The binder covers a mostly helical face of its target, a PD-(D/E)XK nuclease domain-containing protein. One long helix supplies most of this surface, with a greasy stripe flanked by acidic and basic side chains. A loop before the helix, a strand after it and a short stretch of a distant helix complete the site. Every structure and outcome on this page is computed; nothing here has been measured, and whether any design binds is unknown.

Target sequence: MSSGSRANLSGKTAEHILACILKHHGFVVKPQYIAGRSIYDCELKIDLFVEGIPAFPKGLAVESKWQDVKGSVDEKLPYLVTNIKSIYPFPAVIVIHGGGTRPGAIRWLKSQVDQDKLIAVLSLEEFVSWVTRKLTLAA

Starting binder, 63 residues: MAFRYTLNDGSTVDVDADILFDLYPGHGLEKWYRQYLKVKASGDKREARRFIRDFNREQAKLN

Modelled complex:
């Protein structure tokens, strides 16, 4: 059932899981949050904007990127990172899941982590642990 | 009522239905939310199990 298990986690379902975990911990979660304009002057829509985290008084963006063998998230990652570092007025976390992202893209994405804007790159499994250990203890 | 999902490492995550439908009432889940309210109000455990099975089966098709 290994491939069948992953088939039950569509990109929308993965986003639902992230949002519900965050809400369960008592944070304010705003799906599909419109945060202004991107570097291409397009509407900047954030998958999940999270408020109520004491360590992040400006809020936290959580970007969910899902890929199976049919899509290519890899080509969109540099654009996302550029927007996070150039435009977002708050820190962001990227959650990568689905198993279709090339290892080189994951390595590059993790190389972009800093102390200010892109503060973590996590799998869905890592995110579950990360929320409990990092975000709730800061409360 | 919770929807259970198995992650790639074999662990499970329960998503509370009240939380899910509160966050996403109009994001393609409208008909499911209406049915959820009926099942919740009935208190019928058989209907709740049927709802969970049907919801999970249909969400899996979105892949």
């Amino acid at each position: 059932m290994s491939s069948g298990s992953r088939a039950n986690l569509s990109g929308k379902t993965a986003e639902h899981i992230l949002a519900c975990i965050l809400k369960h911990h008592g944070f304010v979660v705003k799906p599909q949050y419109i945060a202004g304009r991107s570097i291409y002057d397009c509407e900047l829509k954030i998958d999940l904007f999270v408020e109520g985290i004491p360590a992040f008084p400006k809020g936290l963006a959580v970007e969910s990127k899902w890929q199976d063998v049919k899509g290519s998230v890899d080509e969109k990652l540099p654009y996302l990172v550029t927007n996070i570092k150039s435009i977002y007025p708050f820190p962001a976390v990227i959650v990568i899941h689905g198993g279709g992202t090339r290892p080189g893209a994951i390595r590059w994405l993790k190389s972009q982590v800093d102390q200010d804007k892109l503060i973590a790159v996590l799998s869905l499994e890592e995110f579950v642990s990360w929320v409990t250990r990092k975000l709730t203890l800061a409360a | 009522m919770a929807f259970r999902y198995t992650l790639n490492d074999g662990s499970t995550v329960d998503v509370d239905a009240d939380i899910l439908f509160d966050l996403y009432p109009g994001h393609g889940l409208e008909k499911w939310y209406r049915q959820y309210l009926k099942v919740k109000a009935s208190g019928d455990k058989r209907e709740a199990r049927r709802f969970i099975r049907d919801f999970n089966r249909e969400q899996a098709k979105l892949n």

In the starting model, binder Y5 lies against target L9, T13 and I17, while L7 sits on target L124 and E125. V13 and V15 cover target I17, C20 and I21. On the binder's first helix, I19, L20 and L23 lean on target H16, A19, C20, K23 and V29, and Y24 hydrogen-bonds to target E15 while covering H16, A19 and P31. The backbone of binder N8 hydrogen-bonds to target E125, and D9 sits close to that same acid, an unfavorable pairing of like charges. This starting design is the first baseline.

## Mutant 1: L20Q/A60L/N63L

The swaps fall on the first helix, the third helix and the C-terminal loop. The mutant scores far below the baseline, which stays. L20 covers target H16 and C20, A60 has no lasting contact, and N63 only grazes target S10 and W66. The model finds no trustworthy placement for the mutant, so its new contacts can't be read. Polar Q20 probably suits the greasy patch poorly, but the three swaps aren't separated.

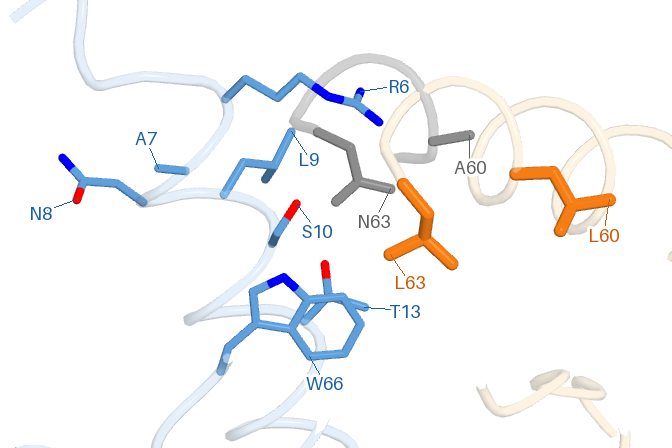
Binder swaps N63L and A60L, old side chains gray and new ones orange, near target residues (blue) including L9, S10, T13 and W66. These views use one predicted model apiece and draw its polar contacts as dashes; the description keeps to bonds found in a majority of the models.

## Mutant 2: D22Y

This single swap on the first helix brings a large predicted loss, and the baseline stays. D22 lies at the edge of the interface, lightly touching target K23. No reliable pose emerges for Y22. A likely factor is charge: the swap removes a negative side chain beside a positive lysine.

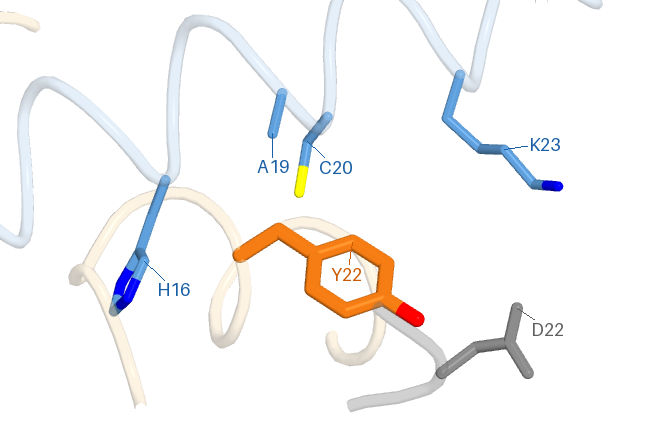
Binder swap D22Y laid onto the baseline pose, near target H16, A19, C20 and K23.

## Mutant 3: L7Y/V15L/I19N

Two strand positions and one helix position change together. The modelled interface deteriorates badly, and the swaps are dropped. In the baseline, L7 sits on target L124 and E125, V15 on I17 and C20, and I19 on C20 and K23. The mutant's placement is too uncertain to show what replaces these contacts. Changes of size and polarity at three contact points may add up, though no one swap can be blamed.

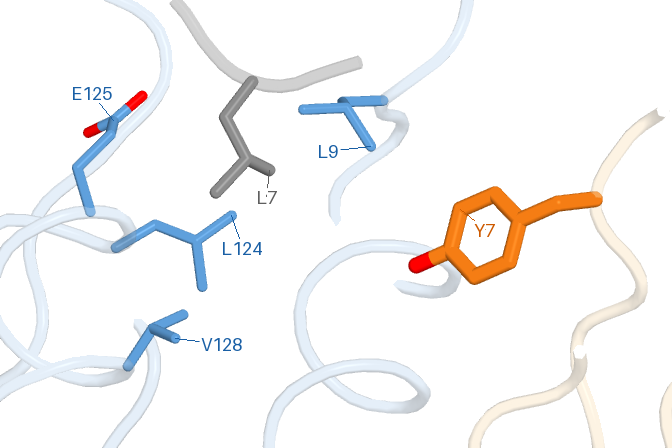
Binder swap L7Y laid onto the baseline pose, near target L9, L124, E125 and V128.

## Mutant 4: A2H/I19A/Y24S

One swap is near the N-terminus and two are on the first helix. Predicted affinity decreases sharply, so the baseline holds. A2 has no steady target contact, but I19 covers target C20 and K23, and Y24 combines a hydrogen bond to E15 with contacts to H16, A19 and P31. The model can't place the mutant with confidence. Small A19 and S24 side chains probably cover less of the target; their separate shares are unknown.

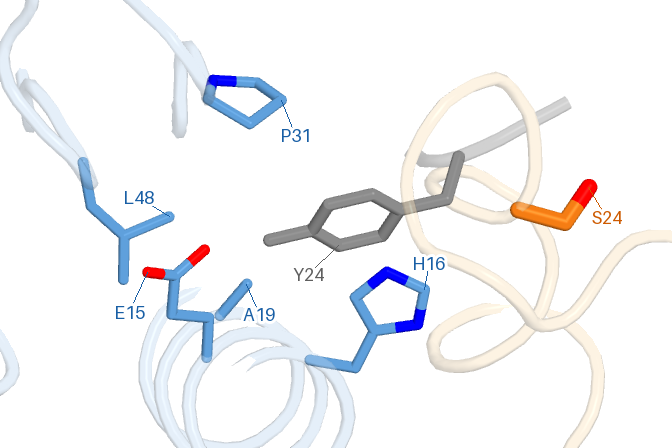
Binder swap Y24S near target E15, H16, A19, P31 and L48.

## Mutant 5: V13I/L20H/L23H

Here a strand valine and two helix leucines change. The mutant scores far below the baseline and isn't carried forward. V13 touches target I21, L20 touches H16 and C20, and L23 reaches A19, K23 and V29. None of the new contacts can be read from so uncertain a model. Two histidines probably give up greasy contact, but V13I changes alongside them.

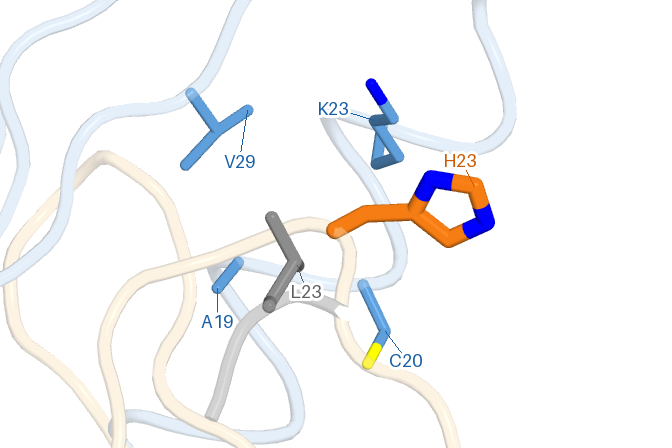
Binder swap L23H laid onto the baseline pose, near target A19, C20, K23 and V29.

## Mutant 6: N8E/L23P/N63D

The swaps sit in a loop, on the first helix and near the C-terminus. A large predicted loss follows, and the baseline is unchanged. Binder N8 touches target R6 and E125, L23 covers A19, K23 and V29, and N63 lies lightly against S10 and W66. The new pose is unreliable. Proline tends to disrupt helices, which makes L23P a plausible contributor, but the combination doesn't isolate it.

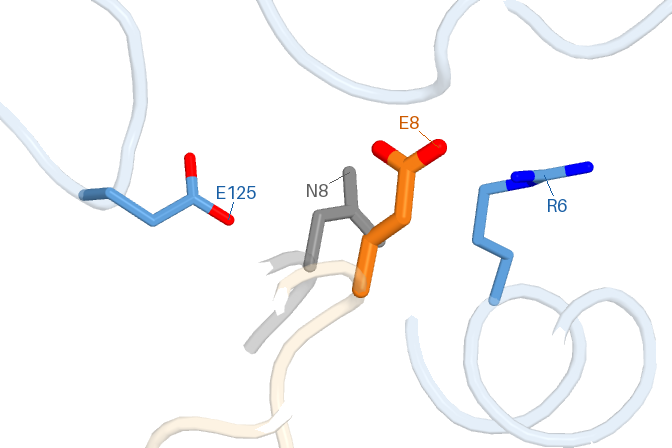
Binder swap N8E laid onto the baseline pose, near target R6 and E125.

## Mutant 7: N8D/V13I/N63Q

A loop, a strand and the C-terminal loop each take one swap. The modelled interface is far worse than the baseline's, so all three are discarded. Binder N8 neighbors target R6 and E125, V13 covers I21, and N63 makes only light contact with S10 and W66. With no dependable pose, the new contacts stay unknown. D8 may add repulsion near acidic E125, though the other swaps could matter as much.

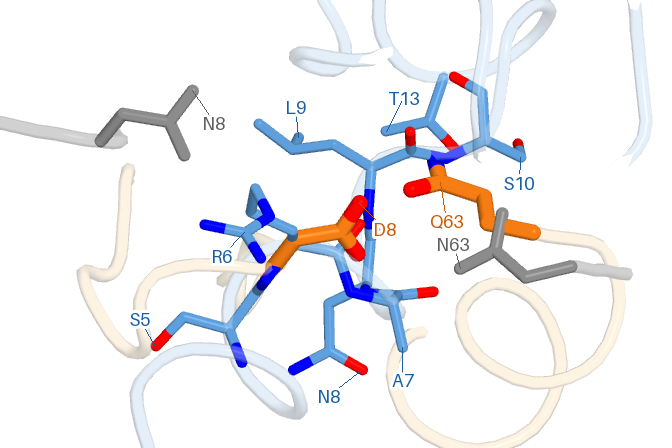
Binder swaps N63Q and N8D laid onto the baseline pose, near target residues including S5, R6, L9, S10 and T13.

## Mutant 8: L7F/N8L/D22N

Two neighboring positions at the strand's end and one on the first helix change. Predicted affinity drops far below the baseline, which remains in place. L7 rests on target L124 and E125, binder N8 on R6 and E125, and D22 brushes K23. The model offers no firm arrangement for the replacements. N22 is neutral, so losing the negative charge near K23 may again contribute, without being proven the cause.

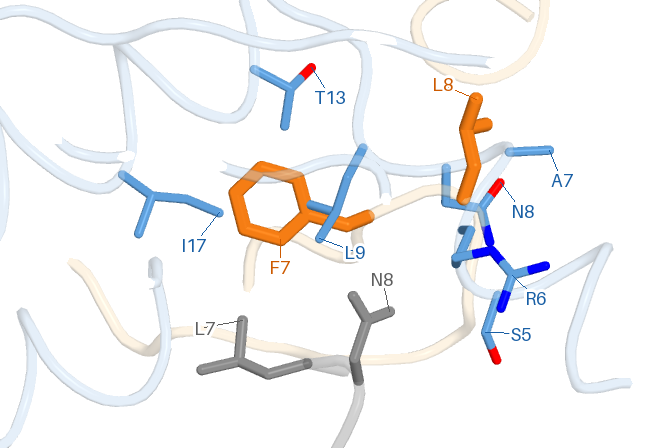
Binder swaps L7F and N8L laid onto the baseline pose, near target residues including S5, R6, L9, T13 and I17.

## Mutant 9: Y5L/V15F/N63V

Two strand residues and one C-terminal loop residue are swapped. This mutant also scores far below the baseline and goes no further. Y5 lies against target L9, T13 and I17; V15 covers I17 and C20; N63 has slight contact with S10 and W66. The mutant has no pose worth interpreting. L5 lacks tyrosine's aromatic ring and F15 is much bulkier than valine, so a poorer fit is plausible.

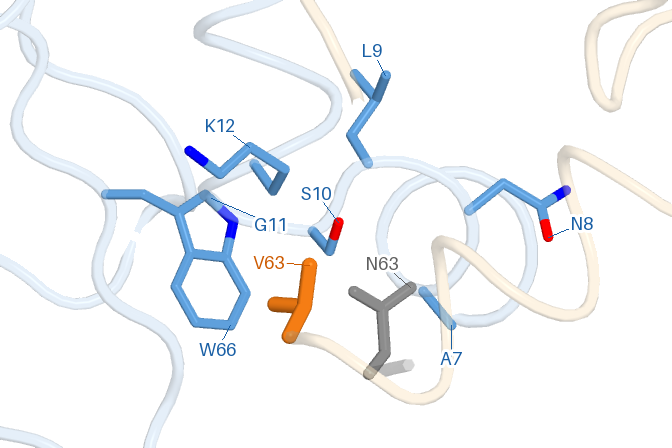
Binder swap N63V laid onto the baseline pose, near target residues including L9, S10, K12 and W66.

## Mutant 10: L29M

A single swap in the loop after the first helix scores above the baseline, a plain predicted gain. L29M is carried forward. Both L29 and M29 only skim target H16, so the listed contacts don't explain the improvement.

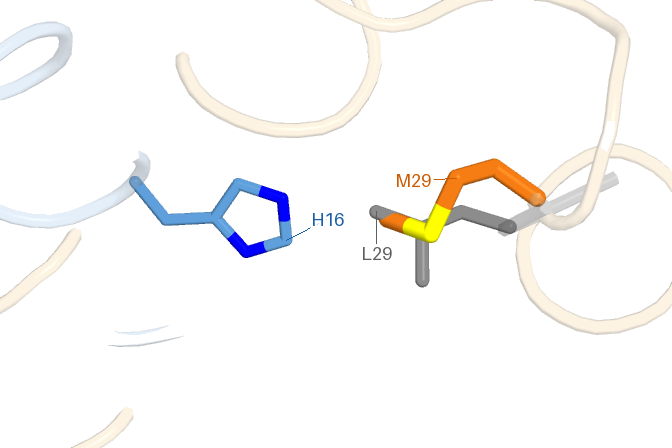
Binder swap L29M beside target H16.

## Mutant 11: T6A/N8R/A60S

Strand, loop and third helix change at once. The modelled interface deteriorates greatly, and the L29M baseline stays. T6 lightly touches target S5, R6 and L9; A6 has no steady contact. R8 keeps the backbone hydrogen bond to target E125 and adds a salt bridge to it. A60 rests on target N8, whereas S60 just grazes S10. The new salt bridge doesn't rescue the mutant, and the small contact losses don't clearly account for so large a drop.

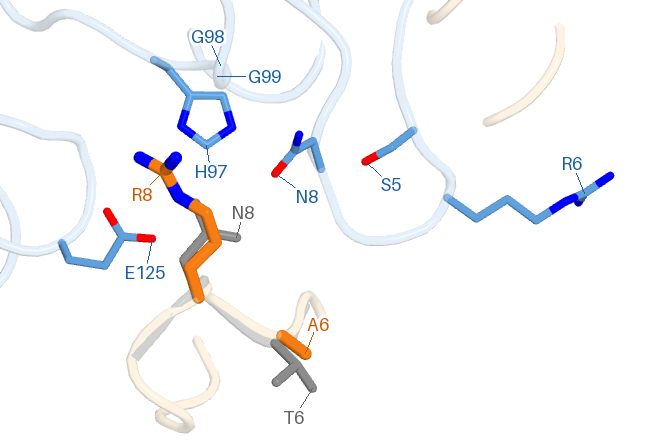
Binder swaps N8R and T6A near target residues including S5, R6, H97 and E125.

## Mutant 12: Y24R

This lone swap on the first helix causes a large predicted loss, leaving the baseline as it was. Y24 hydrogen-bonds to target E15 and covers H16, A19 and P31. No confident placement is found for R24. Arginine could in principle pair with an acid, but it lacks tyrosine's aromatic ring, which probably matters on this mixed surface.

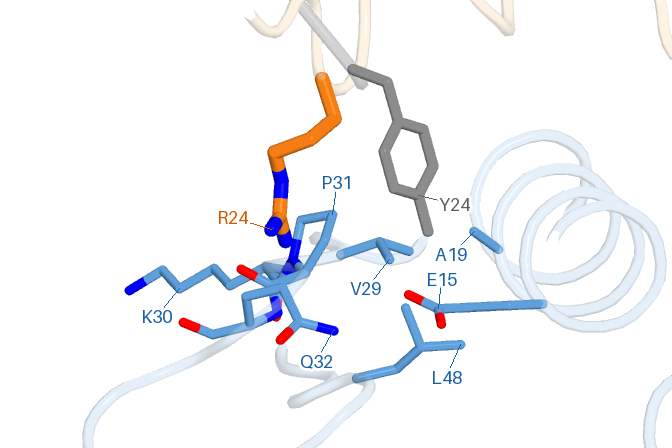
Binder swap Y24R laid onto the baseline pose, near target residues including E15, A19, V29, P31 and L48.

## Mutant 13: R4T/I19E/L23V

One strand residue and two first-helix residues change. The mutant scores far above the baseline, and all three swaps are carried forward. Neither R4 nor T4 has a steady target contact. I19 covers target C20 and K23; E19 instead contacts K23 and H24, with a hydrogen bond to H24. V23 gives up L23's contacts with A19 and C20, keeps K23 and V29, and adds P31. Nearby, D22 now contacts K23, H27 reaches P31 and M29 settles on H16. Negative E19 beside positive K23 is a likely benefit, but this mutant doesn't isolate it.

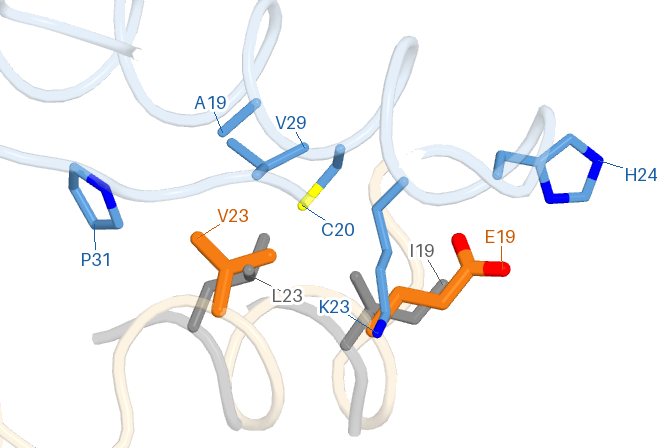
Binder swaps L23V and I19E near target A19, C20, K23, H24, V29 and P31.

## Mutant 14: V13L

Only one strand residue changes, yet predicted affinity decreases sharply and the baseline stays. V13 contacts target I17 and I21, while L13 keeps only I21. The extra bulk of leucine probably fits less well here.

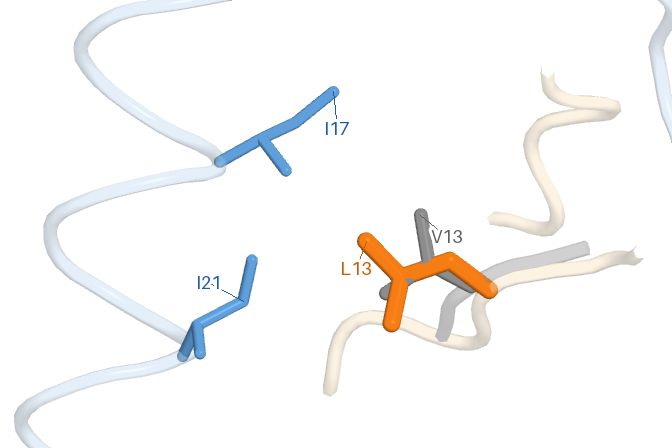
Binder swap V13L near target I17 and I21.

## Mutant 15: D16Y/P25K/L62P

The swaps fall on a strand, in a loop and near the C-terminus. Together they improve the modelled interface plainly, and all three join the baseline. D16 just touches target C20, whereas Y16 sits on H24. Position 25 has no steady contact before or after. P62 loses L62's backbone hydrogen bond to S10 and its contact with K12, while F55 gains contact with H16. The aromatic Y16 contact may outweigh the loss at 62, but the swaps aren't tested apart.

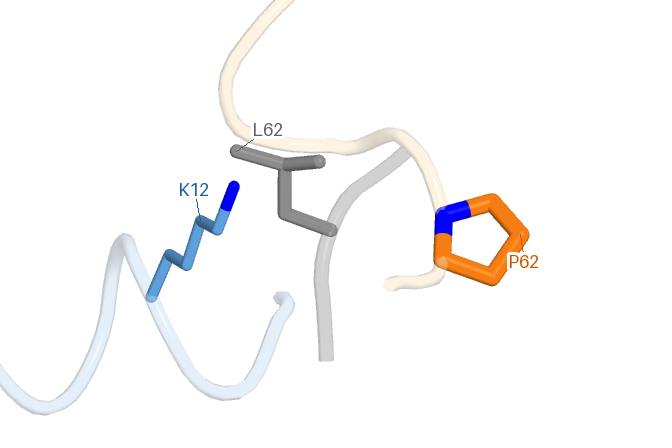
Binder swap L62P near target K12.

## Mutant 16: E19I

This single swap puts the original isoleucine back on the first helix. The mutant scores far below the baseline, so E19 stays. E19 contacts target K23 and H24 and hydrogen-bonds to H24; the model gives I19 no reliable placement. Isoleucine can offer neither the charge nor the hydrogen bond, a likely reason for the loss.

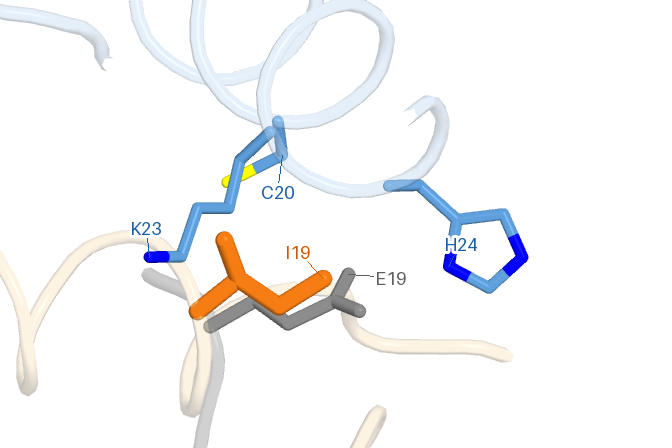
Binder swap E19I laid onto the baseline pose, near target C20, K23 and H24.

## The best design

The best design is the baseline left standing after E19I. It carries R4T, D16Y, I19E, L23V, P25K, L29M and L62P, and its predicted gain over the start is large.

Final binder: MAFTYTLNDGSTVDVYADELFDVYKGHGMEKWYRQYLKVKASGDKREARRFIRDFNREQAKPN

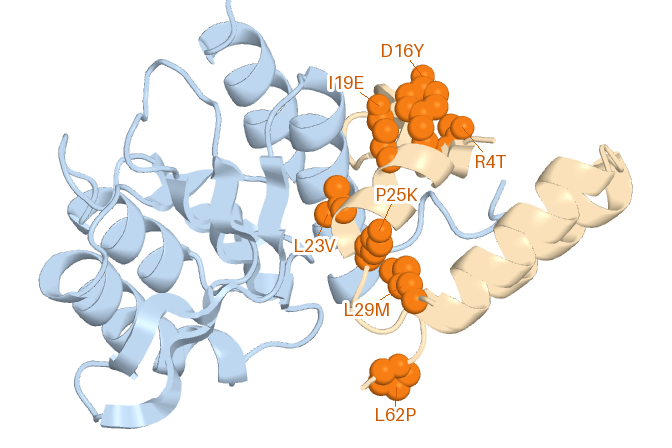
The whole final complex, target pale blue and binder pale orange, with side chains that differ from the start as orange spheres.

## What this target wants from a binder

The predictions favor a greasy center with charge at its edge. Y5, L7, V13, V15 and L20 cover the target's L9, I17, C20, I21 and L124 region. At 13, valine is preferred: leucine alone brings a large loss. Replacements at 5, 7, 15 and 20 also fail, but always in company, so caution there is sensible rather than proven. V23 works within a successful group, while histidine and proline at 23 appear only in failing ones.

Position 24 calls for tyrosine, which joins aromatic contact to a hydrogen bond with target E15; arginine alone fails. Near target K23 and H24, acids fit best. Restoring I19 singles out E19 as important in the later design, and D22, which forms a salt bridge with K23 in the final model, doesn't tolerate tyrosine.

M29 is a supported single swap, though its contacts don't say why. Y16 is promising but untested alone. At position 8, keep asparagine: its backbone bonds to target E125, and acidic, greasy and basic replacements all sit in failing groups. The advice, then, is to avoid extra bulk at 13, loss of the aromatic ring at 24 and loss of negative charge at 19 and 22.